# Side-chain preferences of a nanobody modelled against a GFA family protein

The target was a GFA family protein from Pseudomonadota, possibly a single domain of it. The site was built mainly from loops, with smaller contributions from strands and a helix.

Target sequence: MITGSCLCGAVRYEYGGEFGTITVCHCSDCRKAQGSASVVAAPVEADKFHWTQGRDMISEYESSPGKKRAFCRQCGAPLYSRKDDSPGLLRLRMGTIDTPTDARPAAHIFAANLPAWAAMDDALPRYERHEPGRD

Starting nanobody (VHH) sequence: QVQLQESGGGLVQAGGSLRLSCAASGRTSSIVAMAWFRQTPGKEREFVAAIYWSSGNTLYADSVKGRLTISRGNAKNTVSLQMNVLKPDDTAVYYCAAQTLLNKDFKTYWGQGTQVTVSS

Predicted starting complex, target first:
Amino acid sequence: MITGSCLCGAVRYEYGGEFGTITVCHCSDCRKAQGSASVVAAPVEADKFHWTQGRDMISEYESSPGKKRAFCRQCGAPLYSRKDDSPGLLRLRMGTIDTPTDARPAAHIFAANLPAWAAMDDALPRYERHEPGRD
Amino acid sequence: QVQLQESGGGLVQAGGSLRLSCAASGRTSSIVAMAWFRQTPGKEREFVAAIYWSSGNTLYADSVKGRLTISRGNAKNTVSLQMNVLKPDDTAVYYCAAQTLLNKDFKTYWGQGTQVTVSS
């Protein structure tokens, strides 16, 4: 059982499933949404993701048609993104996880969008677009 | 691989009802959710309703809330969409979708679609 929270603690969740392929995304929307060089996101089954506190504090922003990014409206912490055409899937922001996990990123995606002030220091595969199997 | 077969579409007068059905076959043990989408000519496909396979929990688009109901069908690996108080705006091709999780891969499979026409 994985648990997590936003920065201010008003929003809390639990997740009872396995993670899909974890990616480090460098696309411009991800960088702006996270305020960072990337988003580290774990695909999760929506049906096994449950709010334990503060569901009413969650807001969503539609960053492109059918793509929503959920965040705590009190502190701004991003929690996940989702697509309308994939209702069984959320992409959980790993930085919100409070419990220990052995899960690790498997790839960098949109790697050409890495900003000049940042670096990729690992040996993970780097893809120009999505990782194999997503699309 | 998952294959989906929609049925139950047709012509109905405004205010009437229709029941759509979708049967899944193939690697169905990997299904985590099933859903209905609809599309009118010249527009993008829009979400209608979903049912999560394990819990049975449902999700609806605001535009159909209270009029359309998704449920698991009586037959194995089947979902239904009960459509009540139909409006001409509900005219569309309705697509069944199944989302799967296998070996860390989430995939979506689509049916061929069934036409629903609501006349005034």
């Amino acid at each position: 059982m994985i648990t997590g929270s936003c920065l201010c603690g008003a929003v809390r969740y639990e997740y009872g499933g396995e993670f899909g392929t974890i990616t480090v995304c460098h696309c411009s929307d991800c960088r702006k949404a996270q305020g960072s060089a990337s988003v580290v996101a774990a695909p999760v089954e929506a049906d096994k993701f449950h709010w334990t506190q503060g569901r009413d504090m969650i807001s969503e922003y539609e960053s492109s048609p059918g793509k929503k990014r959920a965040f705590c409206r009190q502190c701004g912490a991003p929690l996940y993104s989702r697509k309308d055409d994939s209702p069984g899937l959320l992409r959980l922001r790993m930085g919100t996880i409070d419990t220990p996990t052995d899960a690790r990123p498997a790839a960098h995606i949109f790697a050409a969008n890495l900003p000049a002030w940042a670096a990729m220091d690992d040996a993970l595969p780097r893809y120009e677009r999505h990782e194999p199997g997503r699309d | 691989q998952v294959q989906l077969q929609e049925s139950g579409g047709g012509l109905v007068q405004a205010g009437g009802s229709l029941r759509l059905s979708c049967a899944a076959s193939g690697r169905t043990s990997s299904i985590v959710a099933m859903a209905w989408f609809r599309q009118t000519p010249g527009k993008e496909r829009e979400f209608v309703a979903a049912i999560y396979w394990s819990s049975g929990n449902t999700l609806y688009a605001d535009s159909v809330k209270g009029r359309l109901t998704i449920s698991r069908g009586n037959a194995k690996n089947t979902v239904s969409l009960q459509m009540n108080v139909l409006k001409p705006d509900d005219t569309a091709v309705y697509y069944c979708a199944a989302q799967t999780l296998l070996n860390k891969d989430f995939k979506t499979y689509w049916g061929q679609g069934t036409q629903v026409t609501v006349s005034s």

Numbering is sequential along each chain and follows no antibody scheme. All structures and binding outcomes came from prediction; none was measured.

In the starting model, the binder's Phe47, Ala50, Tyr52 and Gln99 surrounded target Pro87, and its Phe37 met target Asp85. Binder Tyr52 and Ser55, in CDR2, engaged target Asp47. From CDR3, Leu101 reached target Glu45, Lys104 lay along target Gly20 and Thr21, and Phe106 covered the target's strands.

## 1. Y52K

Y52K lowered predicted affinity, so the starting design remained the baseline. The binder's tyrosine had rested against target Asp47 and hydrogen-bonded to the Pro87 backbone. Lysine contacted target Ala46 and Asp47 without that bond, and binder Phe47 shifted from target Pro87 to Asp84, suggesting a loosened hold on the proline.

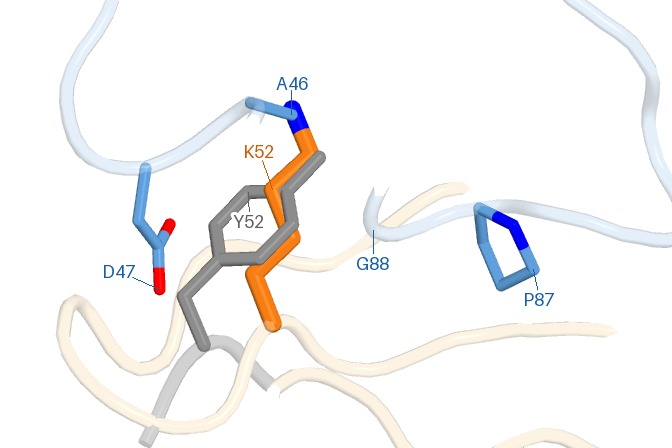
Y52K is shown with the old side chain gray, the new one orange, and target Ala46, Asp47, Pro87 and Gly88 blue. Here and below, any dashes link polar atoms that lie close in one sampled model; a bond that most other predictions lack is treated as absent in the text.

## 2. A35G

Computed binding went down with A35G in CDR1. Alanine had grazed target Pro87, whereas glycine made no consistent contact. Removing the methyl group may have left a gap or made the backbone more flexible.

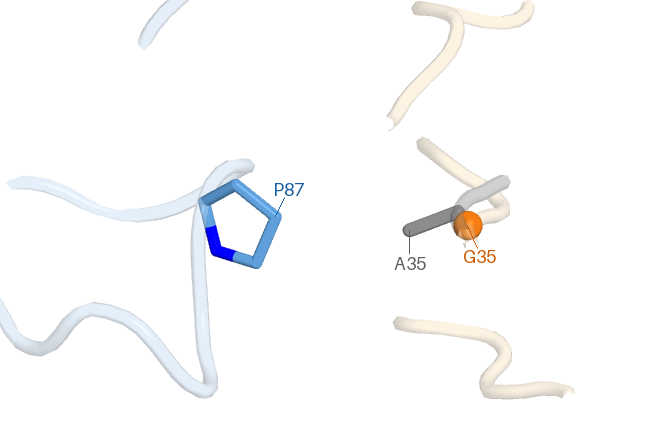
A35G is shown beside target Pro87.

## 3. S54N

S54N left predicted affinity essentially unchanged and was not retained. This CDR2 serine had only brushed target Asp47, and asparagine was similarly peripheral to Asp47 and Lys48.

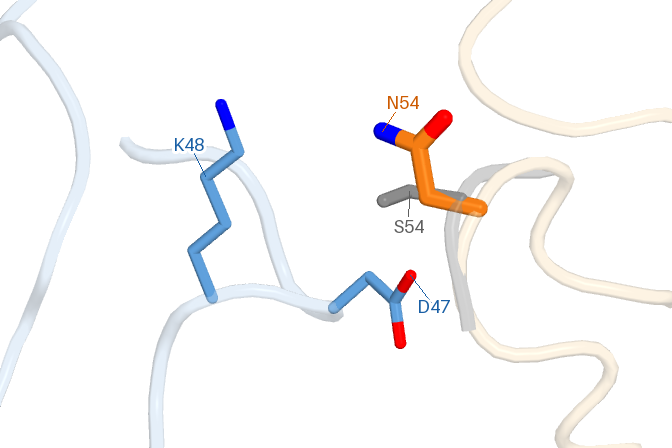
S54N is shown with target Asp47 and Lys48.

## 4. S55Y

The S55Y variant was a far poorer predicted binder. Serine had hydrogen-bonded to target Asp47 through its backbone and side chain, but the variant could not be placed reliably. A bulky ring probably could not reproduce that close polar fit.

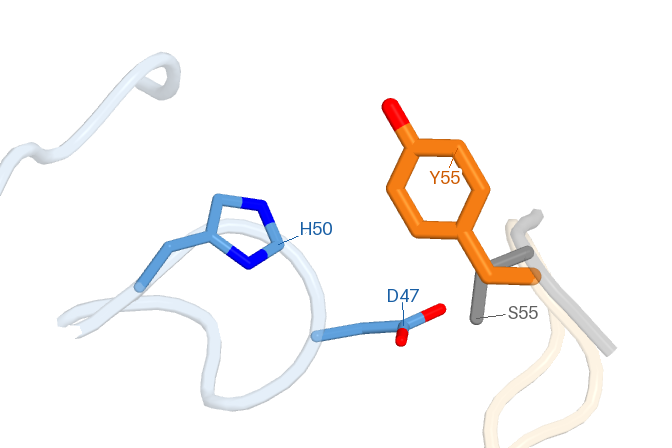
S55Y is shown with target Asp47 and His50.

## 5. Q99E

With Q99E, computed binding went up, and this variant became the baseline. Glutamate preserved the CDR3 glutamine's contacts with target Ser86 and Pro87 and its hydrogen bond to the Gly88 backbone. Elsewhere, binder Arg45 gained a salt bridge to target Asp85, while binder Ser55 lost its backbone bond to target Asp47. The benefit may therefore have been indirect.

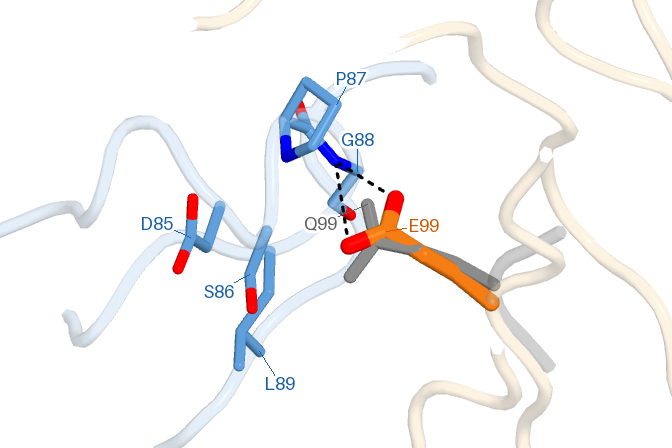
Q99E is shown along target Asp85 to Leu89.

## 6. A50V/S55V/E99Y

Predicted affinity was much lower for A50V/S55V/E99Y, and no dependable complex emerged. In the baseline, binder Ala50 touched target Pro87, Ser55 bonded to target Asp47, and Glu99 bonded to target Gly88. Crowding or lost hydrogen bonds were plausible causes, but no single substitution could be blamed.

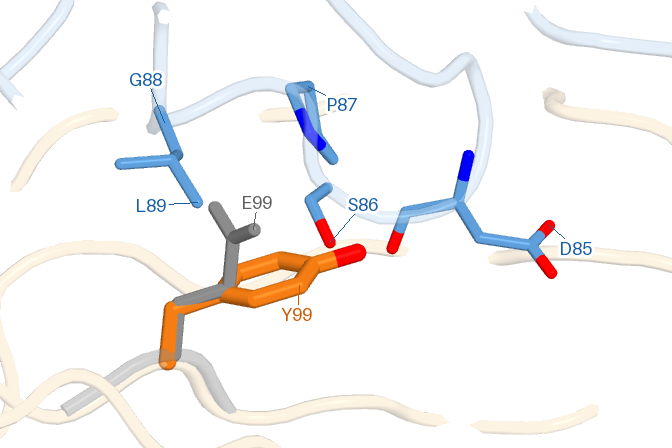
E99Y is shown along target Asp85 to Leu89, with the variant superimposed on the earlier design's pose.

## 7. K104N

K104N sent computed binding sharply down. Asparagine kept the lysine's contact with target Gly20 and its backbone pairing with Thr21, even adding a hydrogen bond there, so the local contacts did not explain the result. The loss of binder Arg45 and Trp110 interactions with target Asp85 may have contributed.

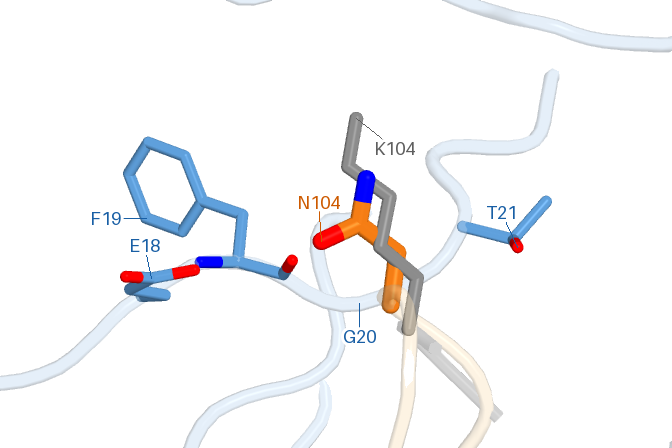
K104N is shown beside target Glu18 to Thr21.

## 8. Y52F/S55A/K107G

Y52F/S55A/K107G gave a much poorer predicted binder, whose position on the target was uncertain. The CDR2 substitutions removed the hydroxyls from residues that had hydrogen-bonded to target Pro87 and Asp47, while binder Lys107 had merely skimmed target Gly133. The missing hydroxyls offered a reasonable explanation, although glycine could also have loosened CDR3.

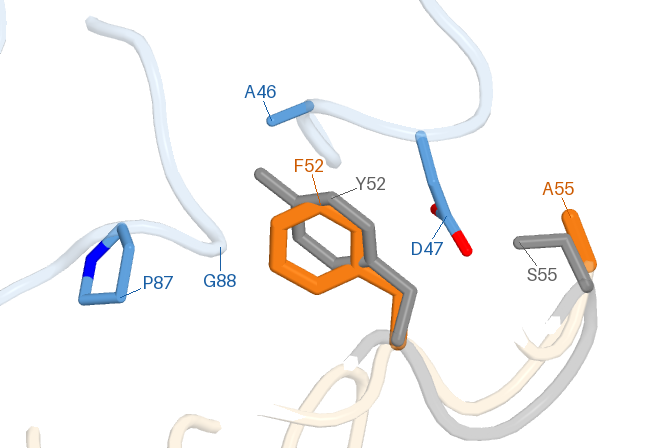
Y52F and S55A are shown with target Ala46, Asp47, Pro87 and Gly88.

## 9. Y52N/K104G/F106Y

Computed binding fell steeply with Y52N/K104G/F106Y. The replaced residues had spanned the site, from target Asp47 and Pro87 to the Gly20 loop and the strands. Without a trustworthy model of the variant complex, their separate effects remained unknown.

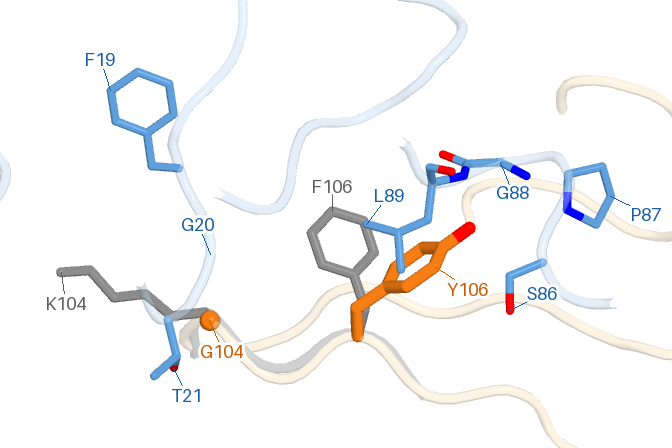
F106Y and K104G are shown near target Phe19 to Thr21 and Ser86 to Leu89, with the variant overlaid on the earlier design's pose.

## 10. L101F

Predicted affinity was higher with L101F, which joined Q99E in the baseline. Leucine had contacted only target Glu45, whereas phenylalanine also reached Glu18 and Gly20. Its flat ring probably suited the exposed backbone around the glycine. At target Asp47, binder Ser55 regained its backbone hydrogen bond and binder Asn57 lost a bond.

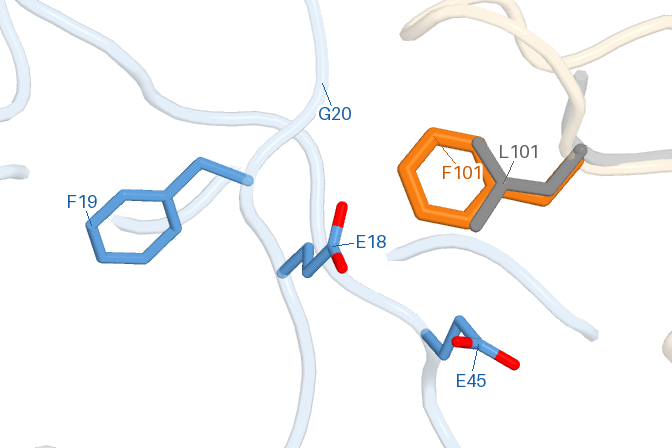
L101F is shown with target Glu18, Phe19, Gly20 and Glu45.

## 11. A50S/Y52L/F101H

For A50S/Y52L/F101H, predicted affinity was far lower. Binder Ser50 still touched target Pro87, but Leu52 lost the tyrosine's contact and hydrogen bond with that proline. Binder His101 bonded to target Glu45 while giving up Glu18 and Gly20, and binder Lys104 lost its bonds to target Thr21. Together, the substitutions apparently disturbed the hold on both target loops.

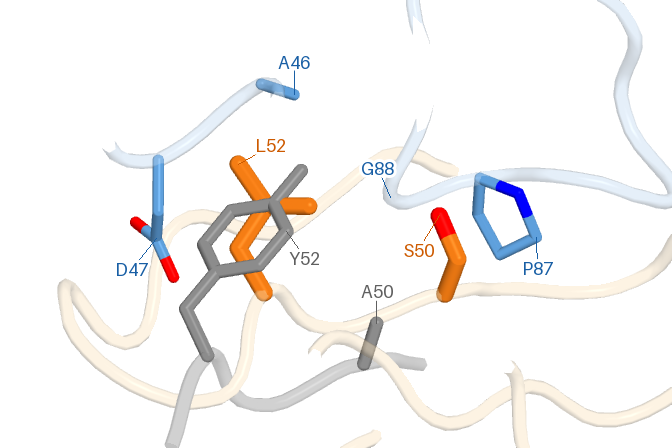
Y52L and A50S are shown with target Ala46, Asp47, Pro87 and Gly88.

## 12. K104H

K104H made a poorer predicted binder. Histidine retained the lysine's interactions with target Gly20 and Thr21 and added a hydrogen bond to the Phe19 backbone. As with asparagine, these contacts did not account for the decline; lysine's charge or flexibility may have mattered.

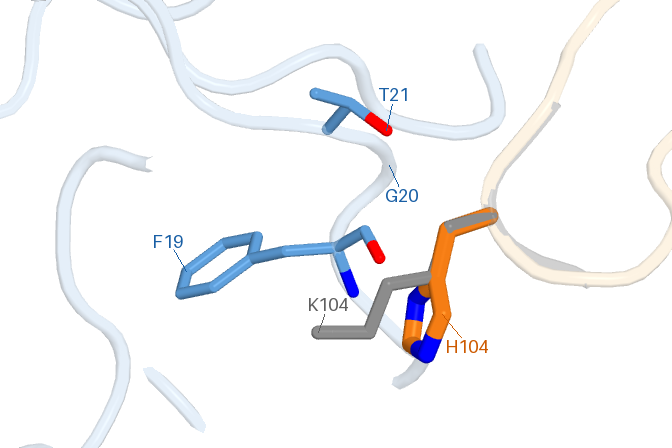
K104H is shown beside target Phe19, Gly20 and Thr21.

## 13. Y52V

With Y52V, computed binding went down greatly, and the binder had no reliable placement. Short, branched valine presumably could not bridge target Asp47 and Pro87 as tyrosine had, and its side chain could not hydrogen-bond to the proline backbone.

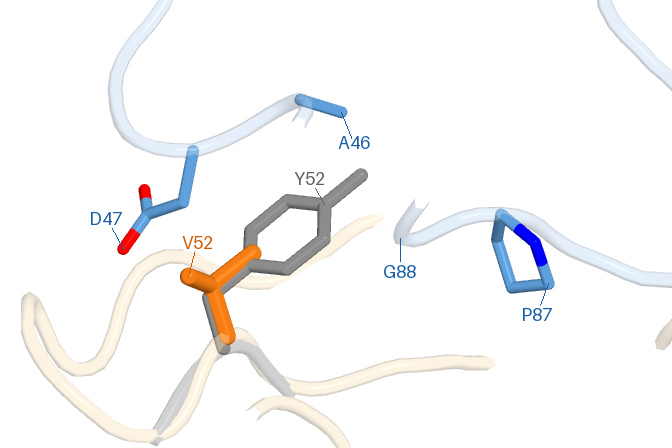
Y52V is shown with target Ala46, Asp47, Pro87 and Gly88, with the variant superimposed on the earlier design's pose.

## 14. A33V/A35F/D105E

The A33V/A35F/D105E variant was a better predicted binder and became the baseline. Where the CDR1 alanines had made little or no contact, Val33 now met target Pro87 and Gly88, and Phe35 met target Asp85 and Pro87. Binder Glu105, like the aspartate, stayed marginal near target Pro132 and Gly133. Binder Glu99 left target Pro87 but gained a hydrogen bond to Ser86. Fuller nonpolar packing around this loop seemed the likeliest cause, although no substitution was tested alone.

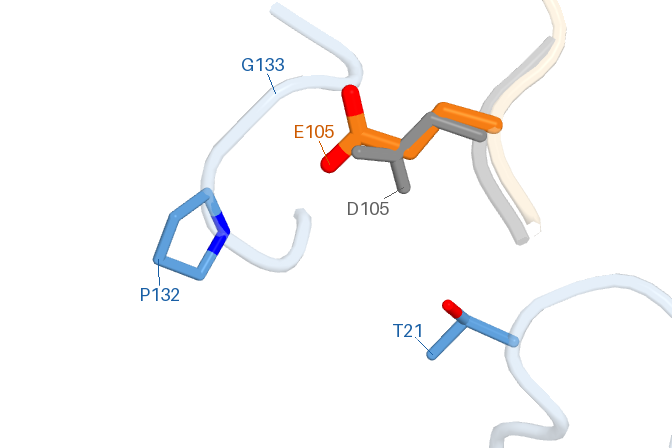
D105E is shown with target Thr21, Pro132 and Gly133.

## 15. F101H

F101H, now on its own, lowered predicted affinity. Histidine hydrogen-bonded to target Glu45 but lost the phenylalanine's contact with Gly20, and binder Phe106 lost target Val44. Considered alongside leucine, this suggested that covering the glycine mattered more than a polar bond to the glutamate.

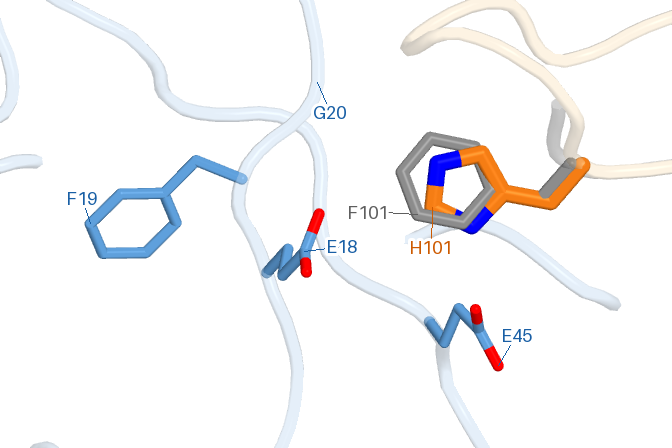
F101H is shown with target Glu18, Phe19, Gly20 and Glu45.

## 16. F106L

Computed binding dropped sharply with F106L. Phenylalanine had spread across target Pro43, Val44, Glu45, Gly88 and Leu89, whereas leucine reached only Leu89. Hydrophobicity alone appeared insufficient without the breadth of the ring.

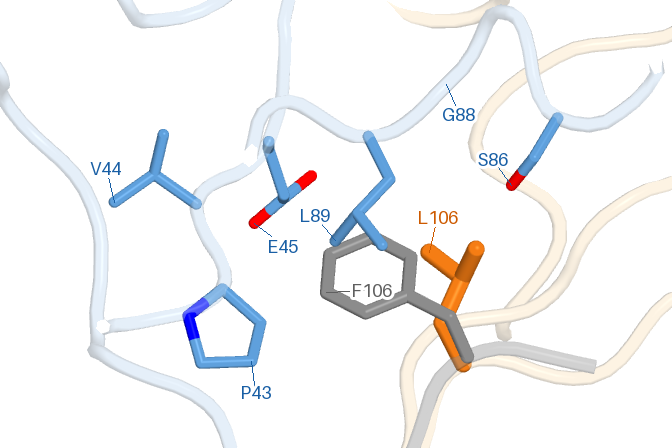
F106L is shown with target Pro43 to Glu45, Ser86, Gly88 and Leu89.

## 17. E99V

E99V produced a far poorer predicted binder. Valine touched target Leu89 but could not replace the glutamate's hydrogen bonds to Ser86 and the Gly88 backbone. Binder Val33 and Phe35 also lost contacts with that loop, suggesting that a long polar side chain at position 99 helped seat it against CDR1.

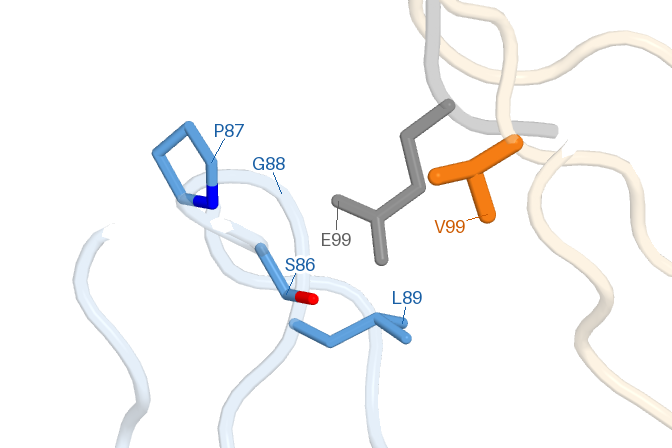
E99V is shown along target Ser86 to Leu89.

## The final design and what the predictions favored

The best design overall was variant 14, carrying A33V/A35F/Q99E/L101F/D105E. Its predicted affinity was far higher than that of the starting design, and its interface was modelled with confidence.

Final sequence: QVQLQESGGGLVQAGGSLRLSCAASGRTSSIVVMFWFRQTPGKEREFVAAIYWSSGNTLYADSVKGRLTISRGNAKNTVSLQMNVLKPDDTAVYYCAAETFLNKEFKTYWGQGTQVTVSS

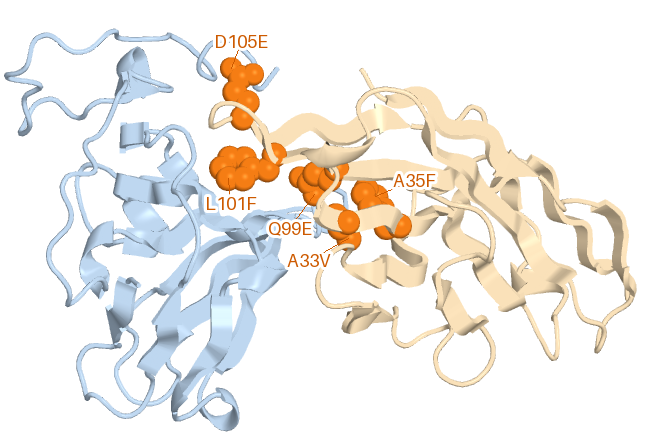
The final complex is shown with the target pale blue, the binder pale orange, and side chains that differ from the start as orange spheres.

The predictions favored a binder that enclosed the target loop from Asp84 to Gly88 with nonpolar side chains: Val33, Phe35, Phe37, Phe47, Ala50 and Trp110. The same loop called for a hydrogen-bonding partner at binder position 99, with glutamate preferred to glutamine. In CDR2, the models favored tyrosine at 52, bridging target Asp47 and Pro87, and a small polar serine at 55 for Asp47. In CDR3, they favored phenylalanine at 101 against target Gly20 and Glu45, phenylalanine at 106 over the strands, and lysine at 104 beside target Thr21.

The predictions argued against replacing binder Tyr52 or Lys104, and against glycine at 35, a bulky ring at 55, valine at 99, histidine at 101 or leucine at 106. An added hydrogen bond was not enough at 101 or 104; computed binding was highest when broader packing accompanied the polar anchors at 52, 55 and 99.